# An antibody against toxin CcdB, mutation by mutation

The starting design is an antibody Fv, a pair of heavy and light variable domains, modelled against toxin CcdB from Alphaproteobacteria. Nothing here is measured: every structure and outcome is a prediction.

Target: MKRFEVWKLATGDQPEQLVLVLQSERIDQIRTIVVAPLRPSTANLVIEKLTPQLSVQGTAYVALIPLMSAVDRRELIEKVDHAGQFDYEIMAALDRLFTGL

Starting design: VH: DVQLQESGPSLVKPSQTLSLTCSVTGDSIDDGYWSWIRKFPGNRLEYMGYVSYDGTTNYNPSLKSRISITRDTSKNQYYLDLNSVTTEDTATYYCANGSLRYWGQGTLVTVSA VL: DIVLTQSPATLSVTPGNSVSLSCRASQSIVKFLHWYQQKSHESPRLLIKAADSLMSGIPSRFSGSGSGTDFTLSINSVETEDFGMYFCQQSLSYPYTFGGGTKLEIK

Backbone model:
Amino acid sequence: MKRFEVWKLATGDQPEQLVLVLQSERIDQIRTIVVAPLRPSTANLVIEKLTPQLSVQGTAYVALIPLMSAVDRRELIEKVDHAGQFDYEIMAALDRLFTGL
Amino acid sequence: DVQLQESGPSLVKPSQTLSLTCSVTGDSIDDGYWSWIRKFPGNRLEYMGYVSYDGTTNYNPSLKSRISITRDTSKNQYYLDLNSVTTEDTATYYCANGSLRYWGQGTLVTVSA
Amino acid sequence: DIVLTQSPATLSVTPGNSVSLSCRASQSIVKFLHWYQQKSHESPRLLIKAADSLMSGIPSRFSGSGSGTDFTLSINSVETEDFGMYFCQQSLSYPYTFGGGTKLEIK
Repeated sequence: MKRFEVWKLATGDQPEQLVLVLQSERIDQIRTIVVAPLRPSTANLVIEKLTPQLSVQGTAYVALIPLMSAVDRRELIEKVDHAGQFDYEIMAALDRLFTGL
Repeated sequence: DVQLQESGPSLVKPSQTLSLTCSVTGDSIDDGYWSWIRKFPGNRLEYMGYVSYDGTTNYNPSLKSRISITRDTSKNQYYLDLNSVTTEDTATYYCANGSLRYWGQGTLVTVSA
Repeated sequence: DIVLTQSPATLSVTPGNSVSLSCRASQSIVKFLHWYQQKSHESPRLLIKAADSLMSGIPSRFSGSGSGTDFTLSINSVETEDFGMYFCQQSLSYPYTFGGGTKLEIK
């Protein structure tokens, strides 16, 4: 699992949720991995500079960076795409979340 | 601080393979996406394709049978091969990262007999 | 492929005046539209990301707006260093595509 890959997350009983991997693959000594939920793009989910928009297989999504969480790596069941071309927007959101700048 | 630099021949004969190298410093090509773009005379830009951190490629369909993008992670370089060139392939060739934020200086390649 | 149509092809302006450059997409690209400046003998420089996000180090006289299919790059009080080519680029789907460019030149 590499940083900025998009994966389906096992939710137990309901439709696969897409998540964005935020953790560097160089940090693999722990059982968990930090991810952010992806949701279909709507104006109601957009918070300026904290919820970047990504294209996943040609469909627009919003990355809910403030709602990031650690999940067990085994809960990531299928790689769907990668969002590495949006690295600037994702890193800017992380910087703002943690520094306020 | 990511820097990219193109290198290769400036003149290629028709029907030959155009081969270019992009040298990357300030980041590892084991991470992210690495693109080739060209600019034709007349200022038309064309996205040619990418190679990703895991070796996955995506090529512009207009080039798919002629283009190959490869990498050498030990040298932190990635490469463009464009087969069977014609004078229509005369352009300035750029390497760039996946978000097209960082670009090389560009290298003019002329295809002429 | 998503076609981006830029207009006008050439825009002549006296320094100090303001201008707007247009980019229209053949289908909705949401806000996956980026603006570049390219001066003679230089590489493209990213000015605006995601339709309206000004890149670090770009002067505040540049701004972007729009979503869907119609996008605008605005330059308030054009300076002599602003003359050159301007391109829009979409990142909704591969292959990425560029507009045909607008040449901004001194009047």

Binder residues are marked heavy or light and numbered sequentially along each chain; all others are the target's.

Heavy Tyr53 hydrogen-bonds to Glu5 and Lys79, heavy Asp54 forms a salt bridge with Lys79, and heavy Tyr33 rests on His82. Light Phe32 covers a patch around Leu54 and Phe86, while light Lys49 pairs with Glu89 on a helix. Each mutant is compared with the baseline, the best design so far.

## Is binding lost with light Lys49 to His?

No, predicted binding is preserved. A hydrogen bond replaces this framework residue's salt bridge to Glu89, and light Met55 leaves Tyr88. A polar partner may be enough for Glu89. The baseline stays.

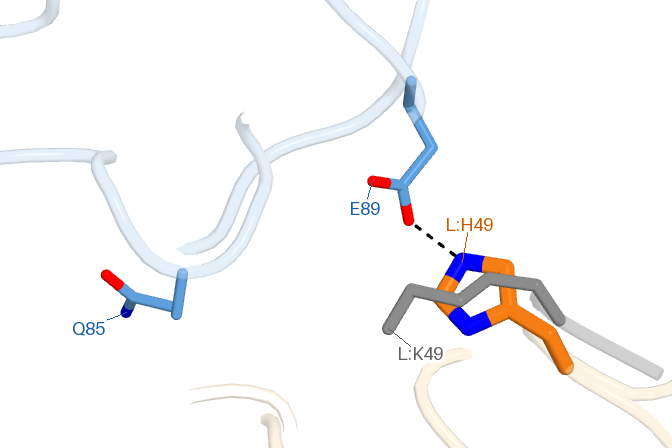
Light Lys49 to His near Gln85 and Glu89, with the old side chain gray, the new one orange and target residues blue. In every panel, a dashed line is a polar contact in that particular model; the text counts only contacts that most of the models share.

## Do light Met55 to Asn and light Tyr94 to Leu make the binder stickier?

No, it is predicted to be about equally sticky. Position 55 gives up its packing against Tyr88, and position 94 its glancing touch on Gln85. Neither contact seems essential, and neither mutation is kept.

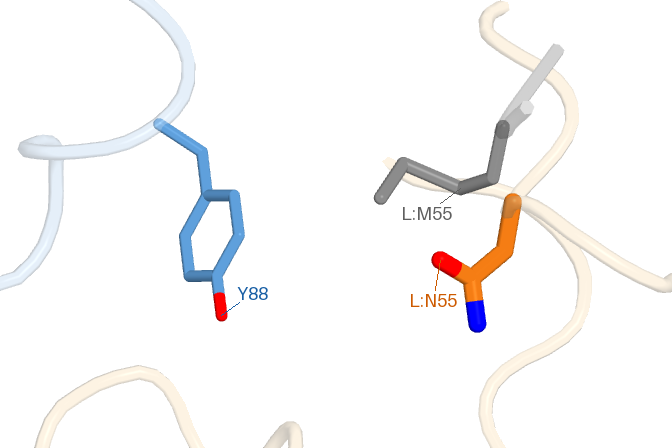
Light Met55 to Asn near Tyr88.

## Would ordering heavy Gly98 to Glu give me a better binder?

Yes, a better one, by prediction. Glycine in CDR-H3 only brushes Gln85. Glutamate reaches along that target loop, hydrogen-bonding to His82 and the Gly84 backbone, which plausibly explains the gain. Light Ser56 also picks up Tyr88, and light Tyr94 meets His82. This becomes the baseline.

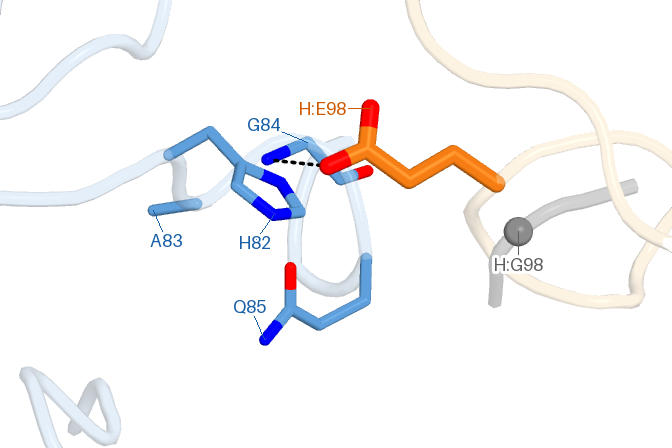
Heavy Gly98 to Glu beside His82, Ala83, Gly84 and Gln85.

## What happens with heavy Tyr50 to Phe and light Leu92 to Phe?

Predicted binding gets weaker. Without its hydroxyl, heavy position 50 still lies against His82 but cannot hydrogen-bond to it. Light Phe92 keeps leucine's contacts with Ser55 and Gly58, while heavy Tyr53 loses its bond to Lys79. The missing bonds may matter, but either mutation could be responsible. Both are dropped.

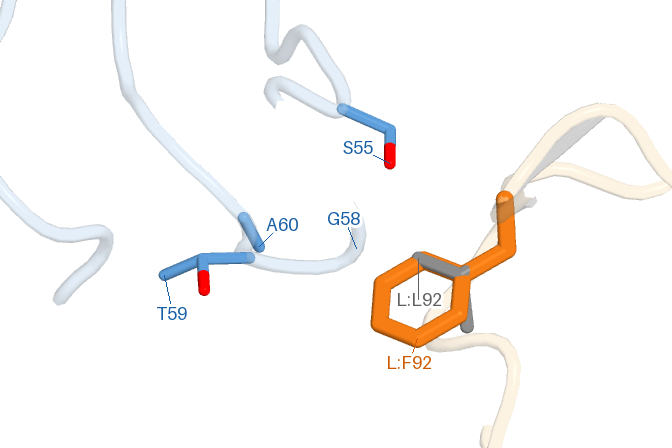
Light Leu92 to Phe near Ser55, Gly58, Thr59 and Ala60.

## Does the mutant with heavy Glu98 to Gly and light Tyr96 to Leu bind less well?

No, it is predicted to bind about as well. The glutamate's hydrogen bonds disappear, as does the one from light Tyr96 to Gln85. Given the earlier gain from heavy Glu98, the contacts don't explain this tie. The baseline keeps both residues.

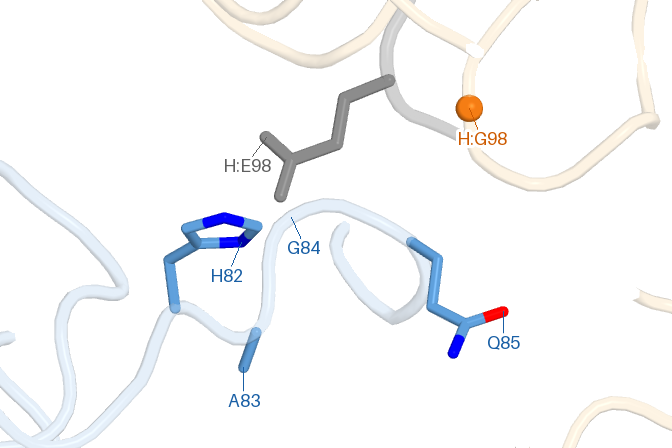
Heavy Glu98 to Gly beside His82, Ala83, Gly84 and Gln85.

## Is binding lost with heavy Tyr53 to Trp and light Tyr94 to Leu?

Yes, predicted binding declines. Heavy Tyr53 lies against Lys2 and bonds to Glu5 and Lys79, whereas tryptophan, bulkier and lacking the hydroxyl, only grazes Lys79. That looks the likelier cause, although light Leu94 also loses contact with His82. Neither is kept.

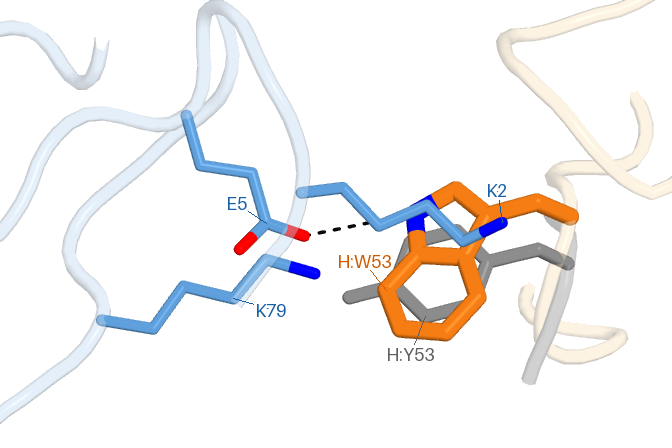
Heavy Tyr53 to Trp near Lys2, Glu5 and Lys79.

## Does light Phe32 to Ile make the binder stickier?

Yes, much stickier in the prediction. This CDR-L1 residue gives up Gln53 and Ala60 but holds Leu54, Ser55 and Phe86. Light Val30 now reaches Ala60, and the backbone of light Ser91 bonds to Gln85. The smaller, branched side chain may let its neighbors settle closer. This is the new baseline.

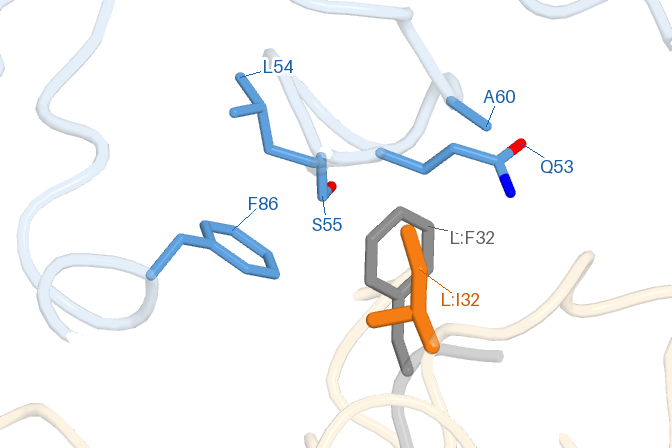
Light Phe32 to Ile among Gln53, Leu54, Ser55, Ala60 and Phe86.

## Would ordering heavy Ser52 to Leu give me a better binder?

No, the prediction is for an equivalent one. Serine in CDR-H2 has no steady contact, and leucine reaches His82. But heavy Glu98 loses its bonds to the Gly84 and Gln85 backbone, perhaps cancelling the benefit. The baseline stands.

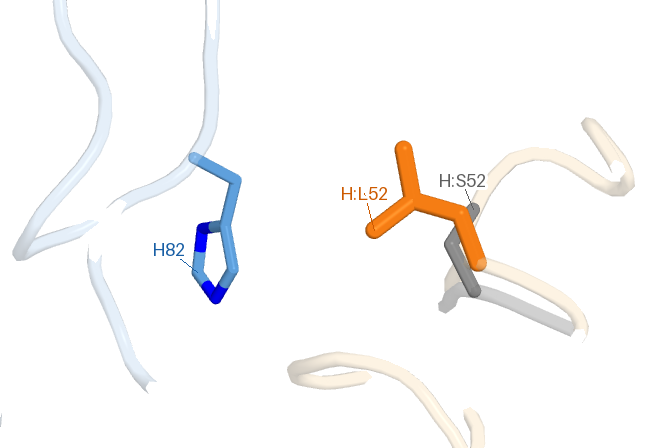
Heavy Ser52 to Leu near His82.

## What happens with light Val30 to Leu and light Ser91 to Tyr?

Predicted binding gets much weaker. Valine sits against Ala60 and serine bonds to Gln85, but the mutant cannot be placed reliably on the target, so its contacts are unknown. Both side chains grow, making crowding a possible cause. Both are rejected.

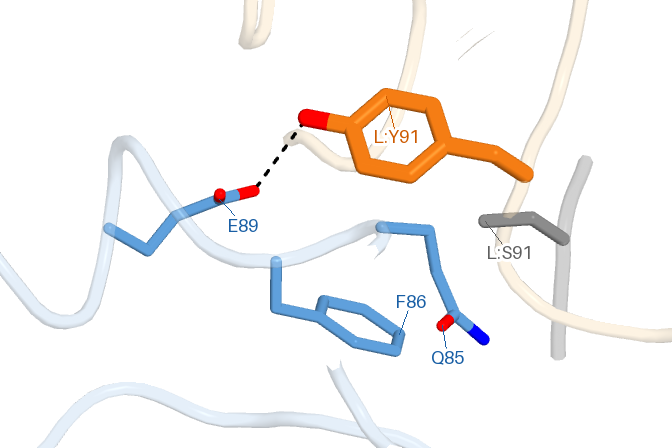
Light Ser91 to Tyr near Gln85, Phe86 and Glu89.

## Does the heavy Arg101 to Gly mutant bind less well?

Yes, less well, as modelled. Arginine only skims Tyr88, so losing that contact explains little. However, heavy Glu98 also lets go of His82 and Gly84, where heavy Tyr33 gains contacts. Glycine may loosen CDR-H3, and arginine stays.

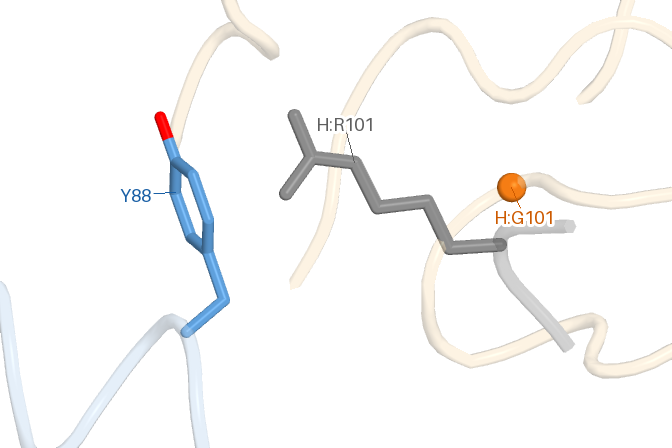
Heavy Arg101 to Gly near Tyr88.

## Is binding lost with light Lys49 to Phe and light Leu92 to Val?

Yes, predicted binding declines sharply. Phenylalanine lies against Tyr88 and Glu89 but cannot replace lysine's salt bridge or its bond to the Gln85 backbone. The shorter valine keeps a backbone bond to Ser55 but loses Gly58, Thr59 and Ala60. Both losses could contribute, and neither mutation is kept.

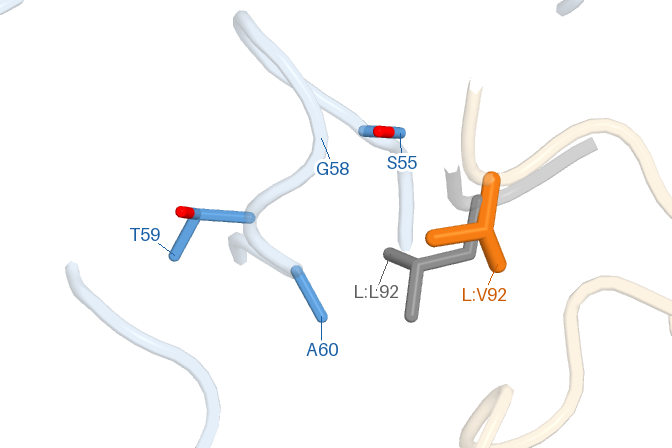
Light Leu92 to Val near Ser55, Gly58, Thr59 and Ala60.

## Does heavy Glu98 to Arg make the binder stickier?

No, it is predicted to be far less sticky. The bonds to His82 and the loop backbone vanish, leaving only packing against Gln85. Since glycine does no such harm, arginine's bulk or positive charge probably adds a penalty. Glutamate stays.

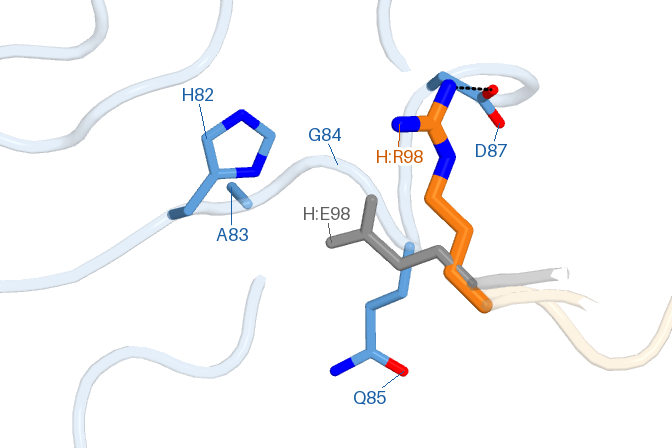
Heavy Glu98 to Arg near His82, Ala83, Gly84, Gln85 and Asp87.

## Would ordering light Ser91 to Arg give me a better binder?

No, a much worse one, by prediction. Arginine still bonds to Gln85, but this CDR-L3 position loses its backbone bond, and heavy Glu98 and heavy Ser99 lose contacts with the same target loop. Together with the tyrosine mutant, this suggests there is little room here. Serine stays.

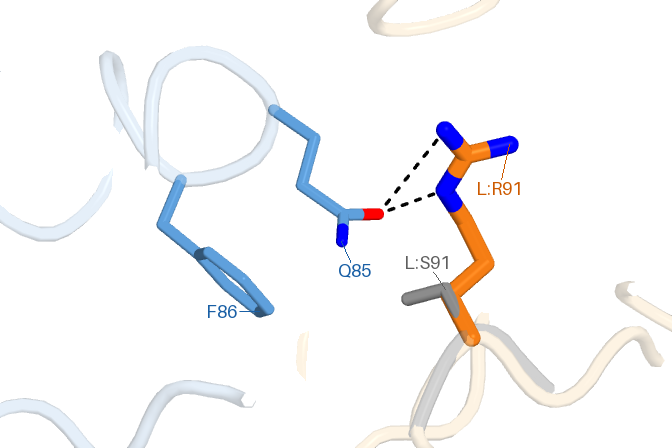
Light Ser91 to Arg near Gln85 and Phe86.

## What happens with heavy Tyr33 to Ala and heavy Ser52 to Leu?

Predicted binding improves. Alanine in CDR-H1 withdraws almost entirely from His82, and leucine takes over the packing. Leucine alone made little difference, so removing the ring may give it room, though alanine is never tested alone. The pair enters the baseline.

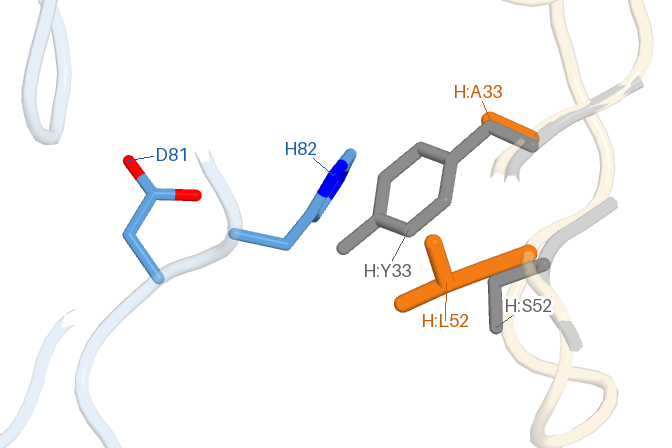
Heavy Tyr33 to Ala and heavy Ser52 to Leu near Asp81 and His82.

## Does the heavy Asp54 to Ala mutant bind less well?

Yes, it is predicted to bind far less well. Aspartate forms a salt bridge with Lys79, while alanine makes no steady contact. That charge pair appears to anchor CDR-H2, and it is retained.

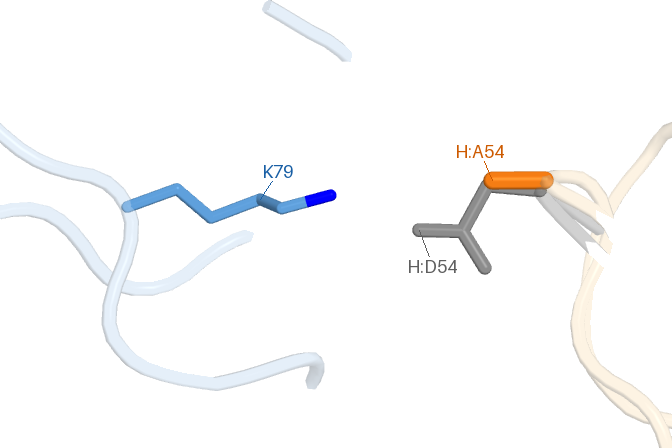
Heavy Asp54 to Ala near Lys79.

## Is binding lost with heavy Asp31 to Ser?

No, predicted binding is preserved. Aspartate pairs with Lys2 but also sits near the negative Glu25. Serine removes both attraction and repulsion, which may roughly cancel. The baseline is unchanged.

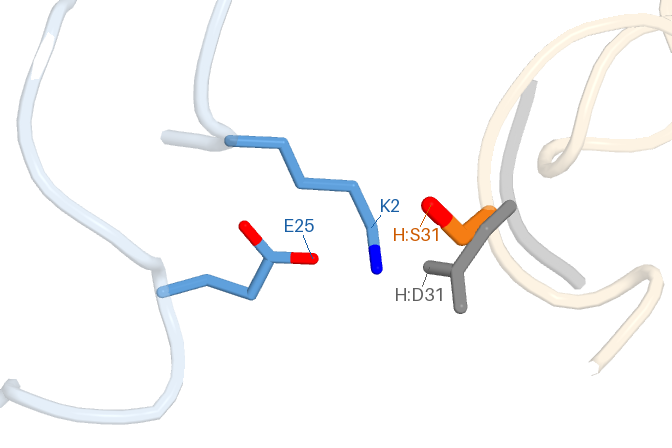
Heavy Asp31 to Ser near Lys2 and Glu25.

## Do heavy Asp31 to Gly and light Leu92 to Val make the binder stickier?

No, less sticky in the prediction. Glycine loses the Lys2 salt bridge, and valine keeps its backbone bond but no longer packs against Ser55, Thr59 or Ala60. Since serine is tolerated at heavy position 31, valine is the likelier cause, though glycine's flexibility could matter too. Neither is kept.

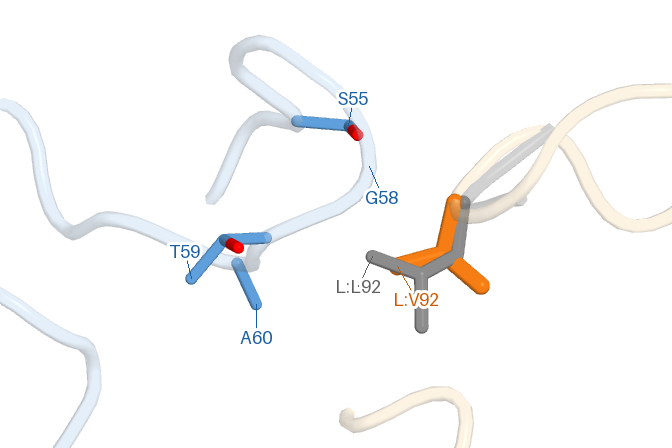
Light Leu92 to Val beside Ser55, Gly58, Thr59 and Ala60.

## The resulting design

The best design carries heavy Tyr33 to Ala, heavy Ser52 to Leu, heavy Gly98 to Glu and light Phe32 to Ile. It is predicted to bind far better than the start, with a confidently modelled interface.

Final design: VH: DVQLQESGPSLVKPSQTLSLTCSVTGDSIDDGAWSWIRKFPGNRLEYMGYVLYDGTTNYNPSLKSRISITRDTSKNQYYLDLNSVTTEDTATYYCANESLRYWGQGTLVTVSA VL: DIVLTQSPATLSVTPGNSVSLSCRASQSIVKILHWYQQKSHESPRLLIKAADSLMSGIPSRFSGSGSGTDFTLSINSVETEDFGMYFCQQSLSYPYTFGGGTKLEIK

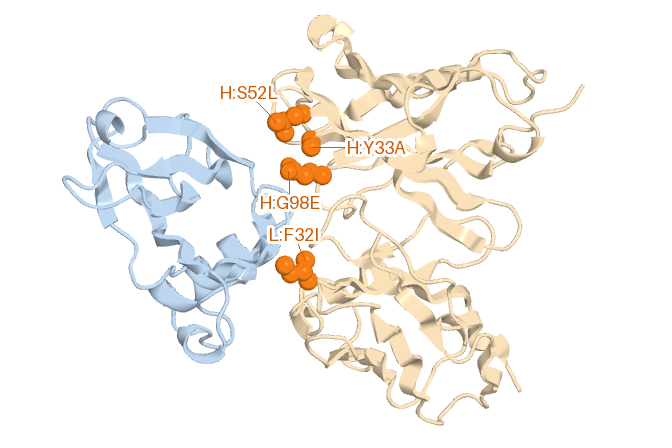
The whole final complex, with the target pale blue, the binder pale orange and side chains that differ from the start as orange spheres.

## What CcdB wants from a binder

On the heavy chain, the predictions favor an acid at 54 for Lys79 and, less certainly, tyrosine at 53 for Glu5 and Lys79. Along the loop from His82 to Gln85, they favor leucine at 52 paired with alanine at 33, and glutamate at 98, although one double mutant manages without it.

On the light chain, they favor a compact hydrophobic residue at 32 against Leu54 and Phe86, and a small polar one at 91 for Gln85. More tentatively, they favor leucine at 92 and a charged or polar partner for Glu89 at 49.

They argue against removing the acid at heavy 54, placing arginine at heavy 98 or glycine at heavy 101, and adding bulk at light 91.